Q: A tyrosine on one helix of the target, an anti-sigma factor antagonist from Streptosporangiales, meets both chains of an antibody Fv. What else makes up the site?

The target sequence is: MQHEHGLTVTLRPHSAHLHTVLVAGDLDHHTAFRLRAALDEIALAPGAGVVIDLSAMTFCDSTGISILVAAHQRAHEAGAALALAGMERDIVYVFQIMGLDRLLALYDTPEEAIAALRRPREG

The starting antibody is: VH: QVQLVQSGAEVKKPGASVKVSCKASGYNIKYEITNWMRQAPGQGLEWMGWIYPNIDIITYADKFQGRVTFTLDTSISTAYMELSRLRSDDTAVYYCARTNLRTGGLDYWGQGTLVTVSS VL: DVVMTQSPLSLPVTLGQPASISCRSSQSLVATNGDTLLHWYLQKPGQSPQLLIYLASNRASGVPDRFSGSGSGTDFTLKISRVEAEDVGVYYCMQNVGRTATFGQGTKLEIK

Here is the predicted structure of the unmutated complex.
């Protein structure tokens, strides 16, 4: 009946232009400020990339979704790329019914997302 | 164990409204999608829409837009479907069902509520 | 918008024989993550529908292995390898690839 109330956000530079952000726990209206603060620390510029690793995320509400959408918009406006990786199937389904899978780049694993953001895009 | 129990049969006159309840047990109705369907006598299933309280989204099938309203009361684990301006062709069995968020399938269904609209 | 067309609409089957039900969608049911959002239900006489197959090919809990689902994109099939008396009822396919859902018309399976 209760969801765990706690979020750990670990920001790591992967390279000069690529950061990974590991999200663990519940991303909700109580905890979303932690992710927003971590994302605000990333300097975004053309050619930069951010992978948000959601493989340890256990819950996501509308506030959490709004933060992820806002992160995408901020990256897009800066000419940077943002990818989400590792979401559990039930959360992926929520994104699908909201149409967010067409807006956001979703990958099964953070390794796939990292590989995708390191390579020049074709088509 | 998951169960959906619906309110009893209703008889209504054309132009009235009906409100069908669907009480959920074995899960938290706030964090799941509740669908509503209907089935006219001898006919197939017709999807009416769903409500997902966790993210405050409601989707109505186009056919019912403007006549149907989904609500819920989480304190008593109950979802409601209200259909207004009833006509005789609204006579049907109305069902609620839960979407399994991992699969997209409707894995648990209520027992159905017969609504009869007659003059 | 998505139209789901089932065939046949009536399916008399001899007990112990195989049965096959077709479902076609007017557009692809494959989500961007590769899942095929097509599900099958059985409504036995006098009962609520019950989930048989989810995501085109996965049997729901408690469903016998004589039921199988297959297909891709827009063409889907439900097969019963050996029909039993308890399989009588109306079979529905359903898509929910977007925000809305659509049922097929139903296929009434009867023992002849």
């Amino acid at each position: 009946m209760q969801h765990e109330h706690g979020l750990t956000v670990t920001l790591r530079p992967h390279s000069a232009h690529l950061h990974t952000v590991l999200v663990a726990g519940d991303l909700d209206h109580h905890t979303a400020f932690r992710l927003r603060a971590a994302l605000d620390e990333i300097a975004l510029a053309p050619g930069a990339g951010v992978v948000i690793d959601l493989s340890a995320m256990t819950f996501c509400d509308s506030t959490g979704i709004s933060i992820l959408v806002a992160a995408h918009q901020r990256a897009h406006e800066a000419g940077a790329a943002l990818a989400l990786a590792g979401m559990e199937r039930d959360i992926v389904y929520v994104f699908q019914i909201m149409g967010l899978d067409r807006l956001l780049a979703l990958y099964d694993t953070p390794e796939e997302a990292i590989a995708a953001l390191r390579r020049p895009r074709e088509g | 164990q998951v169960q959906l129990v619906q309110s009893g049969a209703e008889v209504k006159k054309p132009g009235a409204s009906v409100k069908v309840s669907c009480k959920a047990s074995g899960y938290n109705i706030k964090y799941e999608i509740t669908n509503w369907m209907r089935q006219a006598p001898g006919q197939g299933l017709e999807w009416m829409g769903w409500i997902y309280p966790n993210i405050d989204i409601i989707t109505y099938a186009d056919k019912f837009q403007g006549r149907v309203t989904f609500t819920l009361d989480t304190s008593i684990s109950t979802a409601y479907m209200e259909l207004s301006r009833l006509r005789s062709d609204d006579t049907a069995v109305y069902y609620c069902a839960r979407t399994n968020l991992r699969t997209g399938g409707l894995d648990y269904w209520g027992q159905g509520t017969l609504v009869t609209v007659s003059s | 918008d998505v139209v789901m067309t089932q065939s046949p609409l009536s399916l008399p089957v001899t007990l112990g024989q195989p049965a096959s039900i077709s479902c076609r969608s007017s557009q692809s049911l494959v989500a961007t993550n590769g899942d095929t959002l097509l599900h099958w239900y059985l409504q036995k006489p006098g009962q609520s529908p019950q989930l048989l197959i989810y995501l085109a090919s996965n049997r729901a809990s408690g469903v016998p292995d004589r039921f199988s689902g297959s297909g891709s994109g827009t063409d889907f099939t439900l097969k019963i390898s050996r029909v039993e008396a308890e399989d009588v009822g109306v079979y529905y396919c359903m898509q929910n690839v977007g925000r809305t859902a659509t049922f097929g018309q139903g296929t009434k399976l009867e023992i002849k």

A: All structures and binding changes here come from computer prediction, not laboratory measurement. Numbering is sequential along each chain.

That tyrosine, target Tyr93, lies against heavy-chain Thr99 and Leu101 and light-chain Leu37, and hydrogen-bonds to light-chain Asn96. CDR-H2 covers the target's hydrophobic Val94, Ile97 and Met98, while CDR-L1 makes polar contacts with its Arg89, Gln96 and Asp101. Each design modifies the parent sequence, meaning the best one so far.

Q: What happens with heavy-chain I55F/L101Y and light-chain A31G?

A: Computed binding goes down sharply. In the parent sequence, heavy-chain Ile55 rests on target Ser62 and Met98, heavy-chain Leu101 rests on target Asp90 and Tyr93, and light-chain Ala31 grazes target Gln96. The variant has no reliable predicted arrangement, so its contacts cannot identify a culprit.

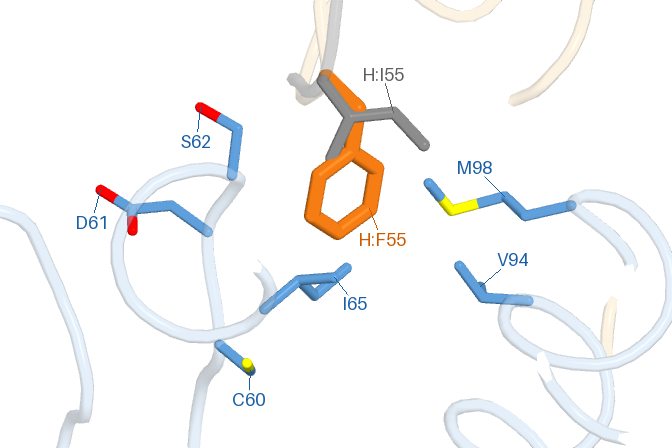
Heavy-chain I55F near target Ser62, Val94 and Met98, with the old side chain gray, the new one orange and target residues blue. Here and below, any dashes link polar atoms that lie close in one sampled model; the discussion ignores those that don't recur across predictions.

Q: And heavy-chain L101V alone?

A: It is predicted to be very damaging, and no dependable complex emerges. Valine is shorter than leucine and branches nearer the backbone, so it may fail to reach from CDR-H3 to target Asp90 and Tyr93.

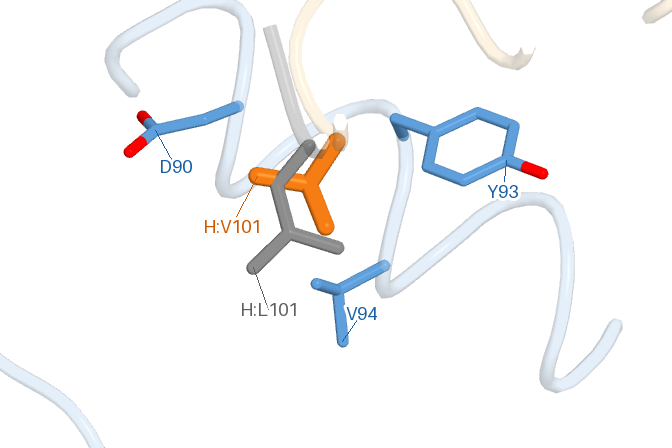
Heavy-chain L101V beside target Asp90, Tyr93 and Val94.

Q: What about heavy-chain I33Y?

A: This is predicted to impair binding severely. The CDR-H1 isoleucine only brushes target Tyr93 and Ile97. A bulky ring may not fit there, though the variant's placement is too uncertain to show a clash.

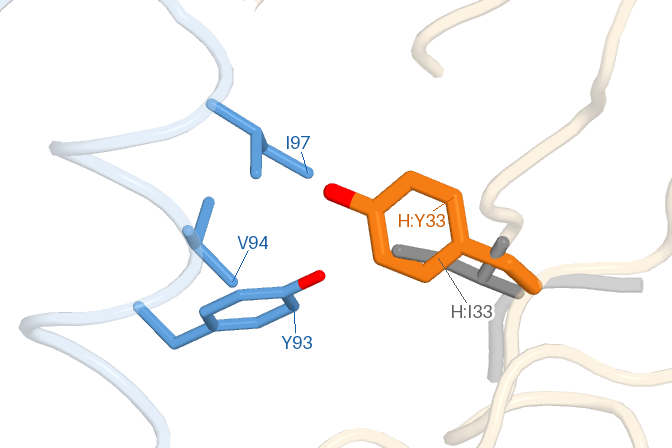
Heavy-chain I33Y beside target Tyr93, Val94 and Ile97.

Q: How does heavy-chain Y31R with light-chain L37F/N96T fare?

A: Computed binding goes up greatly, and this becomes the parent sequence. Light-chain Phe37 covers target Gln96 as well as the Tyr93 that leucine touched, and light-chain Thr96 replaces asparagine's hydrogen bond to that tyrosine with one involving backbone. Heavy-chain Arg31 lies on target Phe59, as its predecessor did.

Elsewhere, heavy-chain Asn54 gains a hydrogen bond to the target's Cys60 backbone and contact with its Asp61, while heavy-chain Thr99 eases off target Tyr93. The broader aromatic face plausibly suits the helix, but no single change can take the credit.

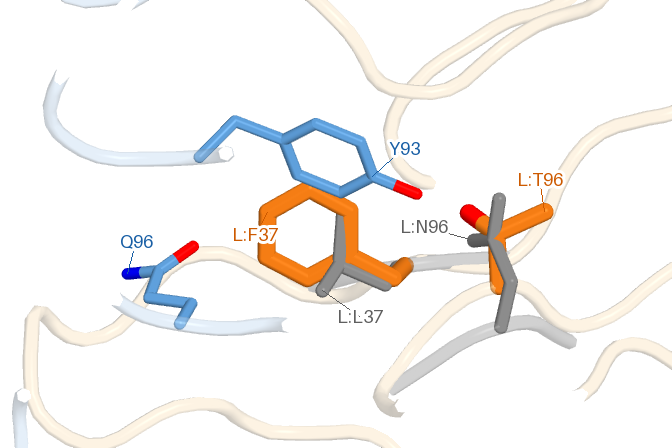
Light-chain L37F/N96T with target Tyr93 and Gln96.

Q: What of heavy-chain N54R with light-chain T32R/D35Y?

A: The set is predicted to be very harmful, leaving no trustworthy binding geometry. Heavy-chain Asn54 and light-chain Thr32 ordinarily hydrogen-bond to target Cys60 and Asp101 respectively, and light-chain Asp35 forms a salt bridge with target Arg89. Larger side chains probably disrupt these pairings, and tyrosine lacks the negative charge.

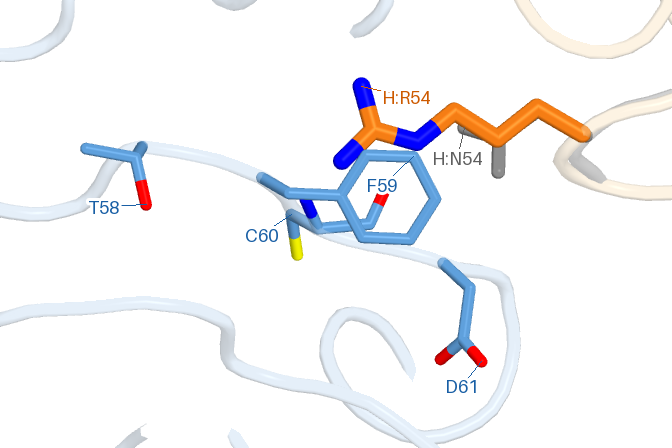
Heavy-chain N54R, overlaid on the parent's pose, near target Phe59, Cys60 and Asp61.

Q: And heavy-chain T99V with light-chain D35E/R99A?

A: Computed binding goes down steeply. Heavy-chain Thr99 and light-chain Arg99 only skim target Tyr93 and Ile97 respectively. Glutamate keeps the charge that pairs with target Arg89, but its extra length may misplace it. With no credible model of the variant, the cause stays open.

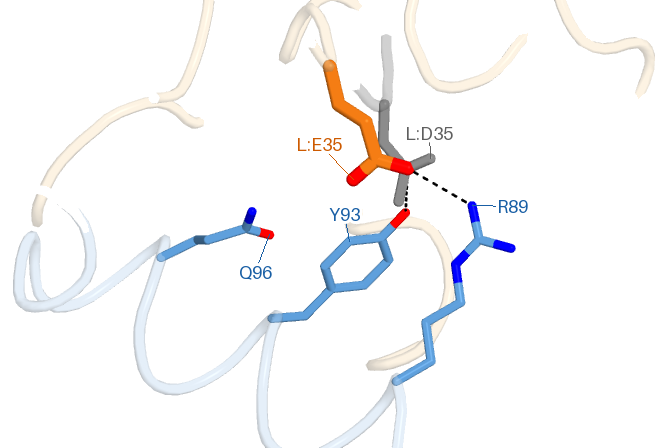
Light-chain D35E near target Arg89, Tyr93 and Gln96.

Q: What does heavy-chain I33L/I55N/L101I do?

A: It is predicted to be highly damaging, with no settled position on the target. Heavy-chain Asn55 puts a polar group where isoleucine met target Met98. Heavy-chain Ile101 branches near the backbone, like the earlier valine, so leucine's shape may matter there.

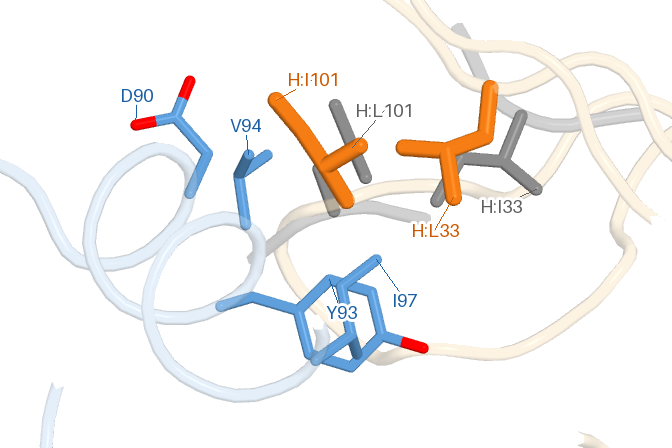
Heavy-chain I33L/L101I with target Asp90, Tyr93, Val94 and Ile97.

Q: How about light-chain N33S?

A: It is predicted to improve binding and is carried forward. The shorter serine gives up asparagine's hydrogen bond to target Gln96, but light-chain Ala31 now settles against that glutamine and light-chain Val97 gains a backbone hydrogen bond to it. A smaller residue seems to let its neighbours engage.

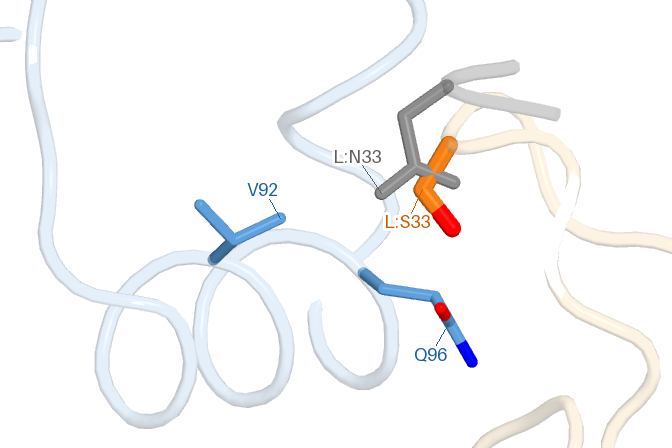
Light-chain N33S beside target Val92 and Gln96.

Q: What follows from heavy-chain Y52L/R102Q with light-chain R99I?

A: Together they are predicted to impair binding greatly. Heavy-chain Leu52 meets target Asp90, whereas tyrosine covered the hydrophobic Val94. Heavy-chain Gln102 still touches target Arg89 but loses arginine's backbone hydrogen bond there, its salt bridge to target Glu88 and its contact with Asp90. Heavy-chain Asn54 also releases target Cys60 and Asp61. Closer contact between light-chain Ile99 and target Ile97 apparently cannot compensate.

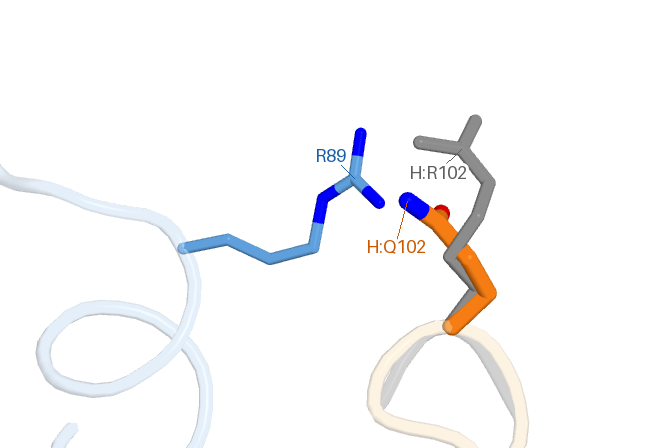
Heavy-chain R102Q near target Arg89, with the old binder overlaid on the new pose.

Q: And heavy-chain W50Y/Y52N/R102Q?

A: That is predicted to be very harmful, and the complex cannot be placed reliably. Heavy-chain Trp50 and Tyr52 normally cover target Ile97 and Val94, so shrinking both may expose this hydrophobic patch. R102Q recurs, but again in company, so its share is unknown.

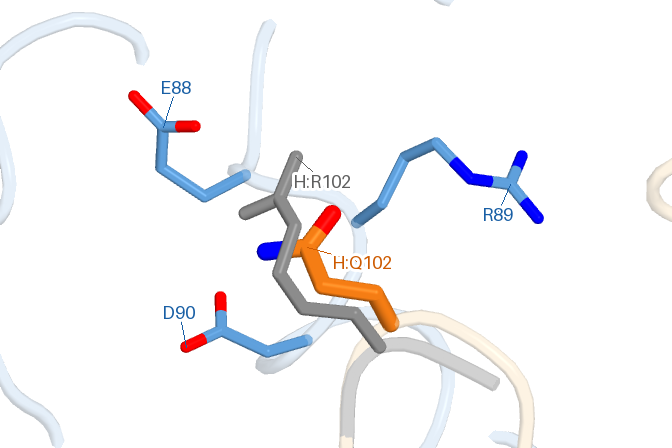
Heavy-chain R102Q with target Glu88, Arg89 and Asp90.

Q: What about heavy-chain E32Q/N54Q/I55F?

A: This design is predicted to be advantageous and becomes the parent sequence. Heavy-chain Phe55 trades isoleucine's contacts with target Ser62 and Met98 for a broader patch of Cys60, Asp61, Ile65, Ile91 and Val94. Heavy-chain Gln54 keeps the bond to the target's Cys60 backbone, heavy-chain position 32 has no lasting contact either way, and heavy-chain Leu101 slips off target Tyr93.

A ring filling a largely hydrophobic patch is the likeliest explanation, though it is not isolated. The earlier setback involving I55F may therefore reflect its companions or its different parent.

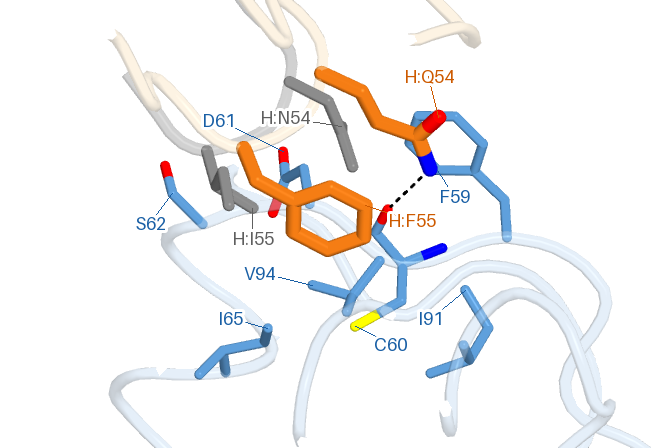
Heavy-chain N54Q/I55F among target Phe59, Cys60, Ile65, Ile91 and Val94.

Q: How does heavy-chain R31W/F55T/G104W turn out?

A: Computed binding goes far down, with no convincing bound structure. Threonine is probably too small for the patch under heavy-chain Phe55. The tryptophans add bulk beside target Phe59 and Tyr93, and replacing glycine may also strain CDR-H3.

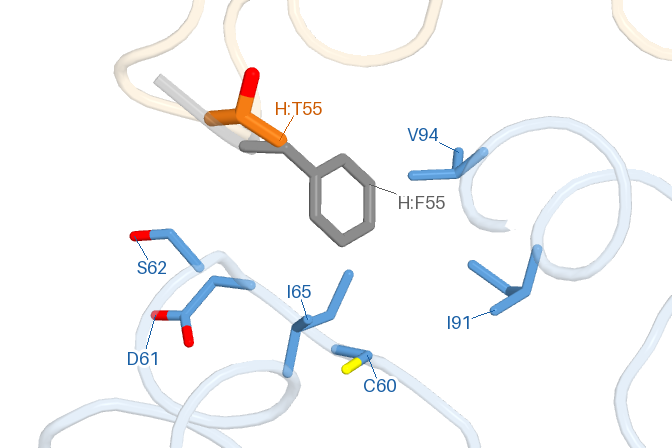
Heavy-chain F55T, overlaid on the parent's pose, near target Cys60, Ile65, Ile91 and Val94.

Q: And heavy-chain I57L?

A: It is predicted to be tolerated, with binding about level, so the parent sequence stays. Either isomer lies against target Met98, suggesting some freedom of hydrophobic shape here. Heavy-chain Leu101 regains target Tyr93 without evident benefit.

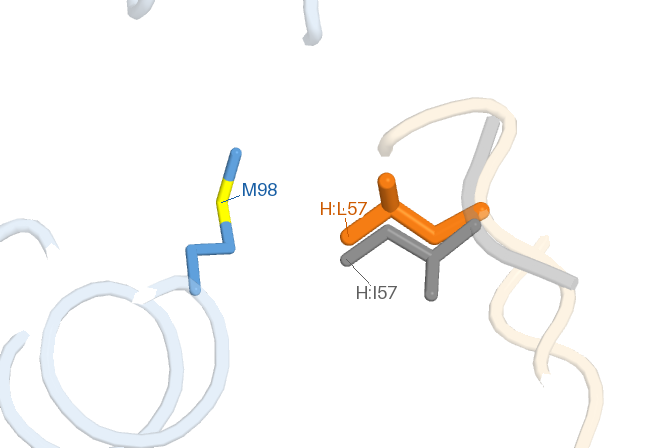
Heavy-chain I57L beside target Met98.

Q: What comes of heavy-chain R102Y with light-chain D35Q/F37L?

A: These changes are predicted to be strongly damaging. Heavy-chain Tyr102 touches target Arg89 and Asp90 but lacks arginine's backbone hydrogen bond, and neutral light-chain Gln35 loses the salt bridge to target Arg89. Light-chain Leu37 leaves target Tyr93 and hardly reaches Gln96, while light-chain Thr96 and Val97 lose their backbone bonds to that pair. The hold along the helix appears to loosen.

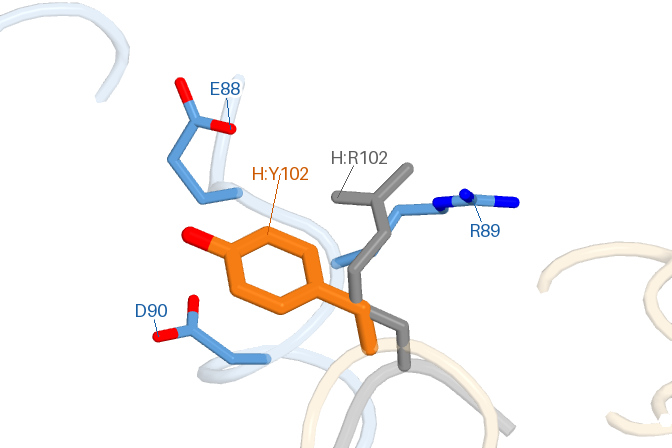
Heavy-chain R102Y with target Glu88, Arg89 and Asp90.

Q: What about heavy-chain I33L with light-chain S33A/G98R?

A: The combination is predicted to be harmless but no better, and is not kept. Where glycine grazed target Ile97, light-chain Arg98 bonds to the target's Gln96 backbone and forms a salt bridge with its Asp101. It also presses against the target's own Arg102, where repulsion may cancel the gain.

Light-chain position 33 has no lasting contact before or after. Heavy-chain Leu33 brushes the target as isoleucine did, which hints that I55N or L101I caused the earlier loss involving I33L.

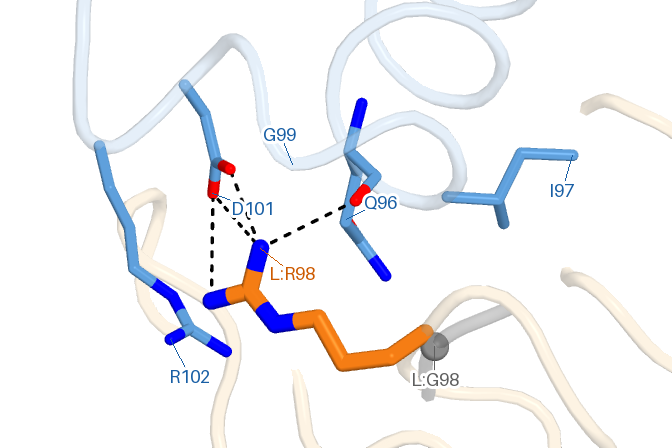
Light-chain G98R near target Gln96, Asp101 and Arg102.

Q: And heavy-chain R102K with light-chain T32S/F37R?

A: They are predicted to impair binding severely. Heavy-chain Lys102 retains the backbone bond to target Arg89 but loses the packing, while light-chain Ser32 preserves threonine's contacts with target Asp101. Light-chain Arg37 still lies on target Tyr93 and now hydrogen-bonds to Gln96, as does light-chain Ser33. Yet light-chain Thr96 and Val97 again lose their backbone bonds, suggesting that the phenylalanine supports them.

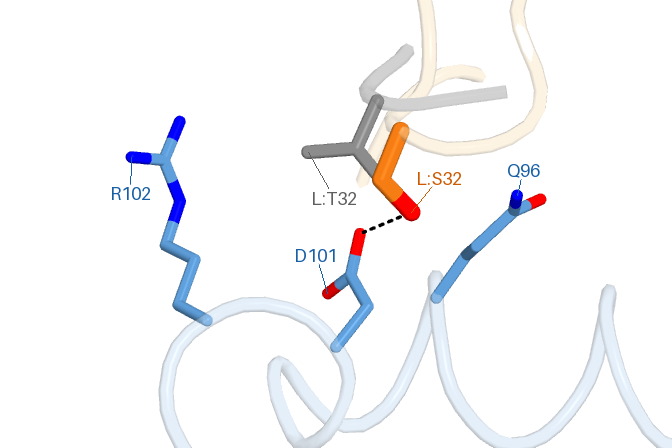
Light-chain T32S near target Gln96, Asp101 and Arg102.

Q: Which design comes out best overall?

A: The one carrying heavy-chain Y31R/E32Q/N54Q/I55F and light-chain N33S/L37F/N96T. It has a confidently modelled interface and is predicted to bind far better than the start.

Its sequence is: VH: QVQLVQSGAEVKKPGASVKVSCKASGYNIKRQITNWMRQAPGQGLEWMGWIYPQFDIITYADKFQGRVTFTLDTSISTAYMELSRLRSDDTAVYYCARTNLRTGGLDYWGQGTLVTVSS VL: DVVMTQSPLSLPVTLGQPASISCRSSQSLVATSGDTFLHWYLQKPGQSPQLLIYLASNRASGVPDRFSGSGSGTDFTLKISRVEAEDVGVYYCMQTVGRTATFGQGTKLEIK

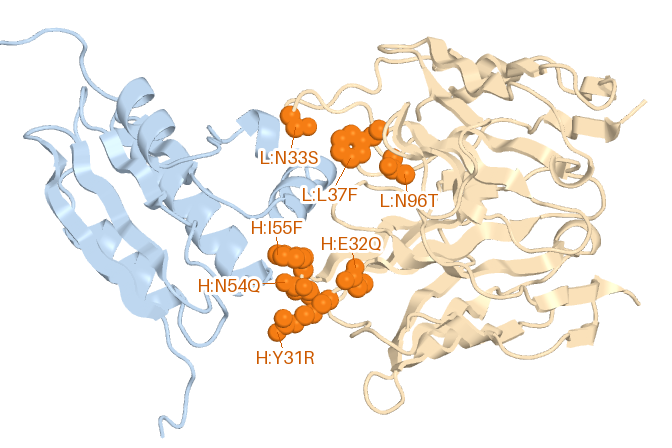
The whole final complex, with the target pale blue, the binder pale orange and side chains that differ from the start as orange spheres.

Q: What does this target want from a binder?

A: The predictions favor aromatic cover: light-chain Phe37 over target Tyr93 and Gln96, heavy-chain Phe55 against target Ile65, Ile91 and Val94, and heavy-chain Trp50 and Tyr52 on target Ile97 and Val94. They favor leucine at heavy-chain 101, beside target Asp90, and accept isoleucine or leucine at heavy-chain 57, on target Met98.

Around that core, they favor light-chain Asp35 and heavy-chain Arg102 at target Arg89, a small hydroxyl at light-chain 32 for target Asp101, and an amide at heavy-chain 54 for the target's Cys60 backbone. A small residue at light-chain 33 seems to help CDR-L3 bond to target Gln96.

They disfavor valine at heavy-chain 101 and tyrosine at heavy-chain 33. Less certainly, because those changes come in groups, they also disfavor replacing the core aromatics or disturbing the partners of target Arg89. Extra polar contacts alone need not raise computed binding, especially when a like charge sits nearby.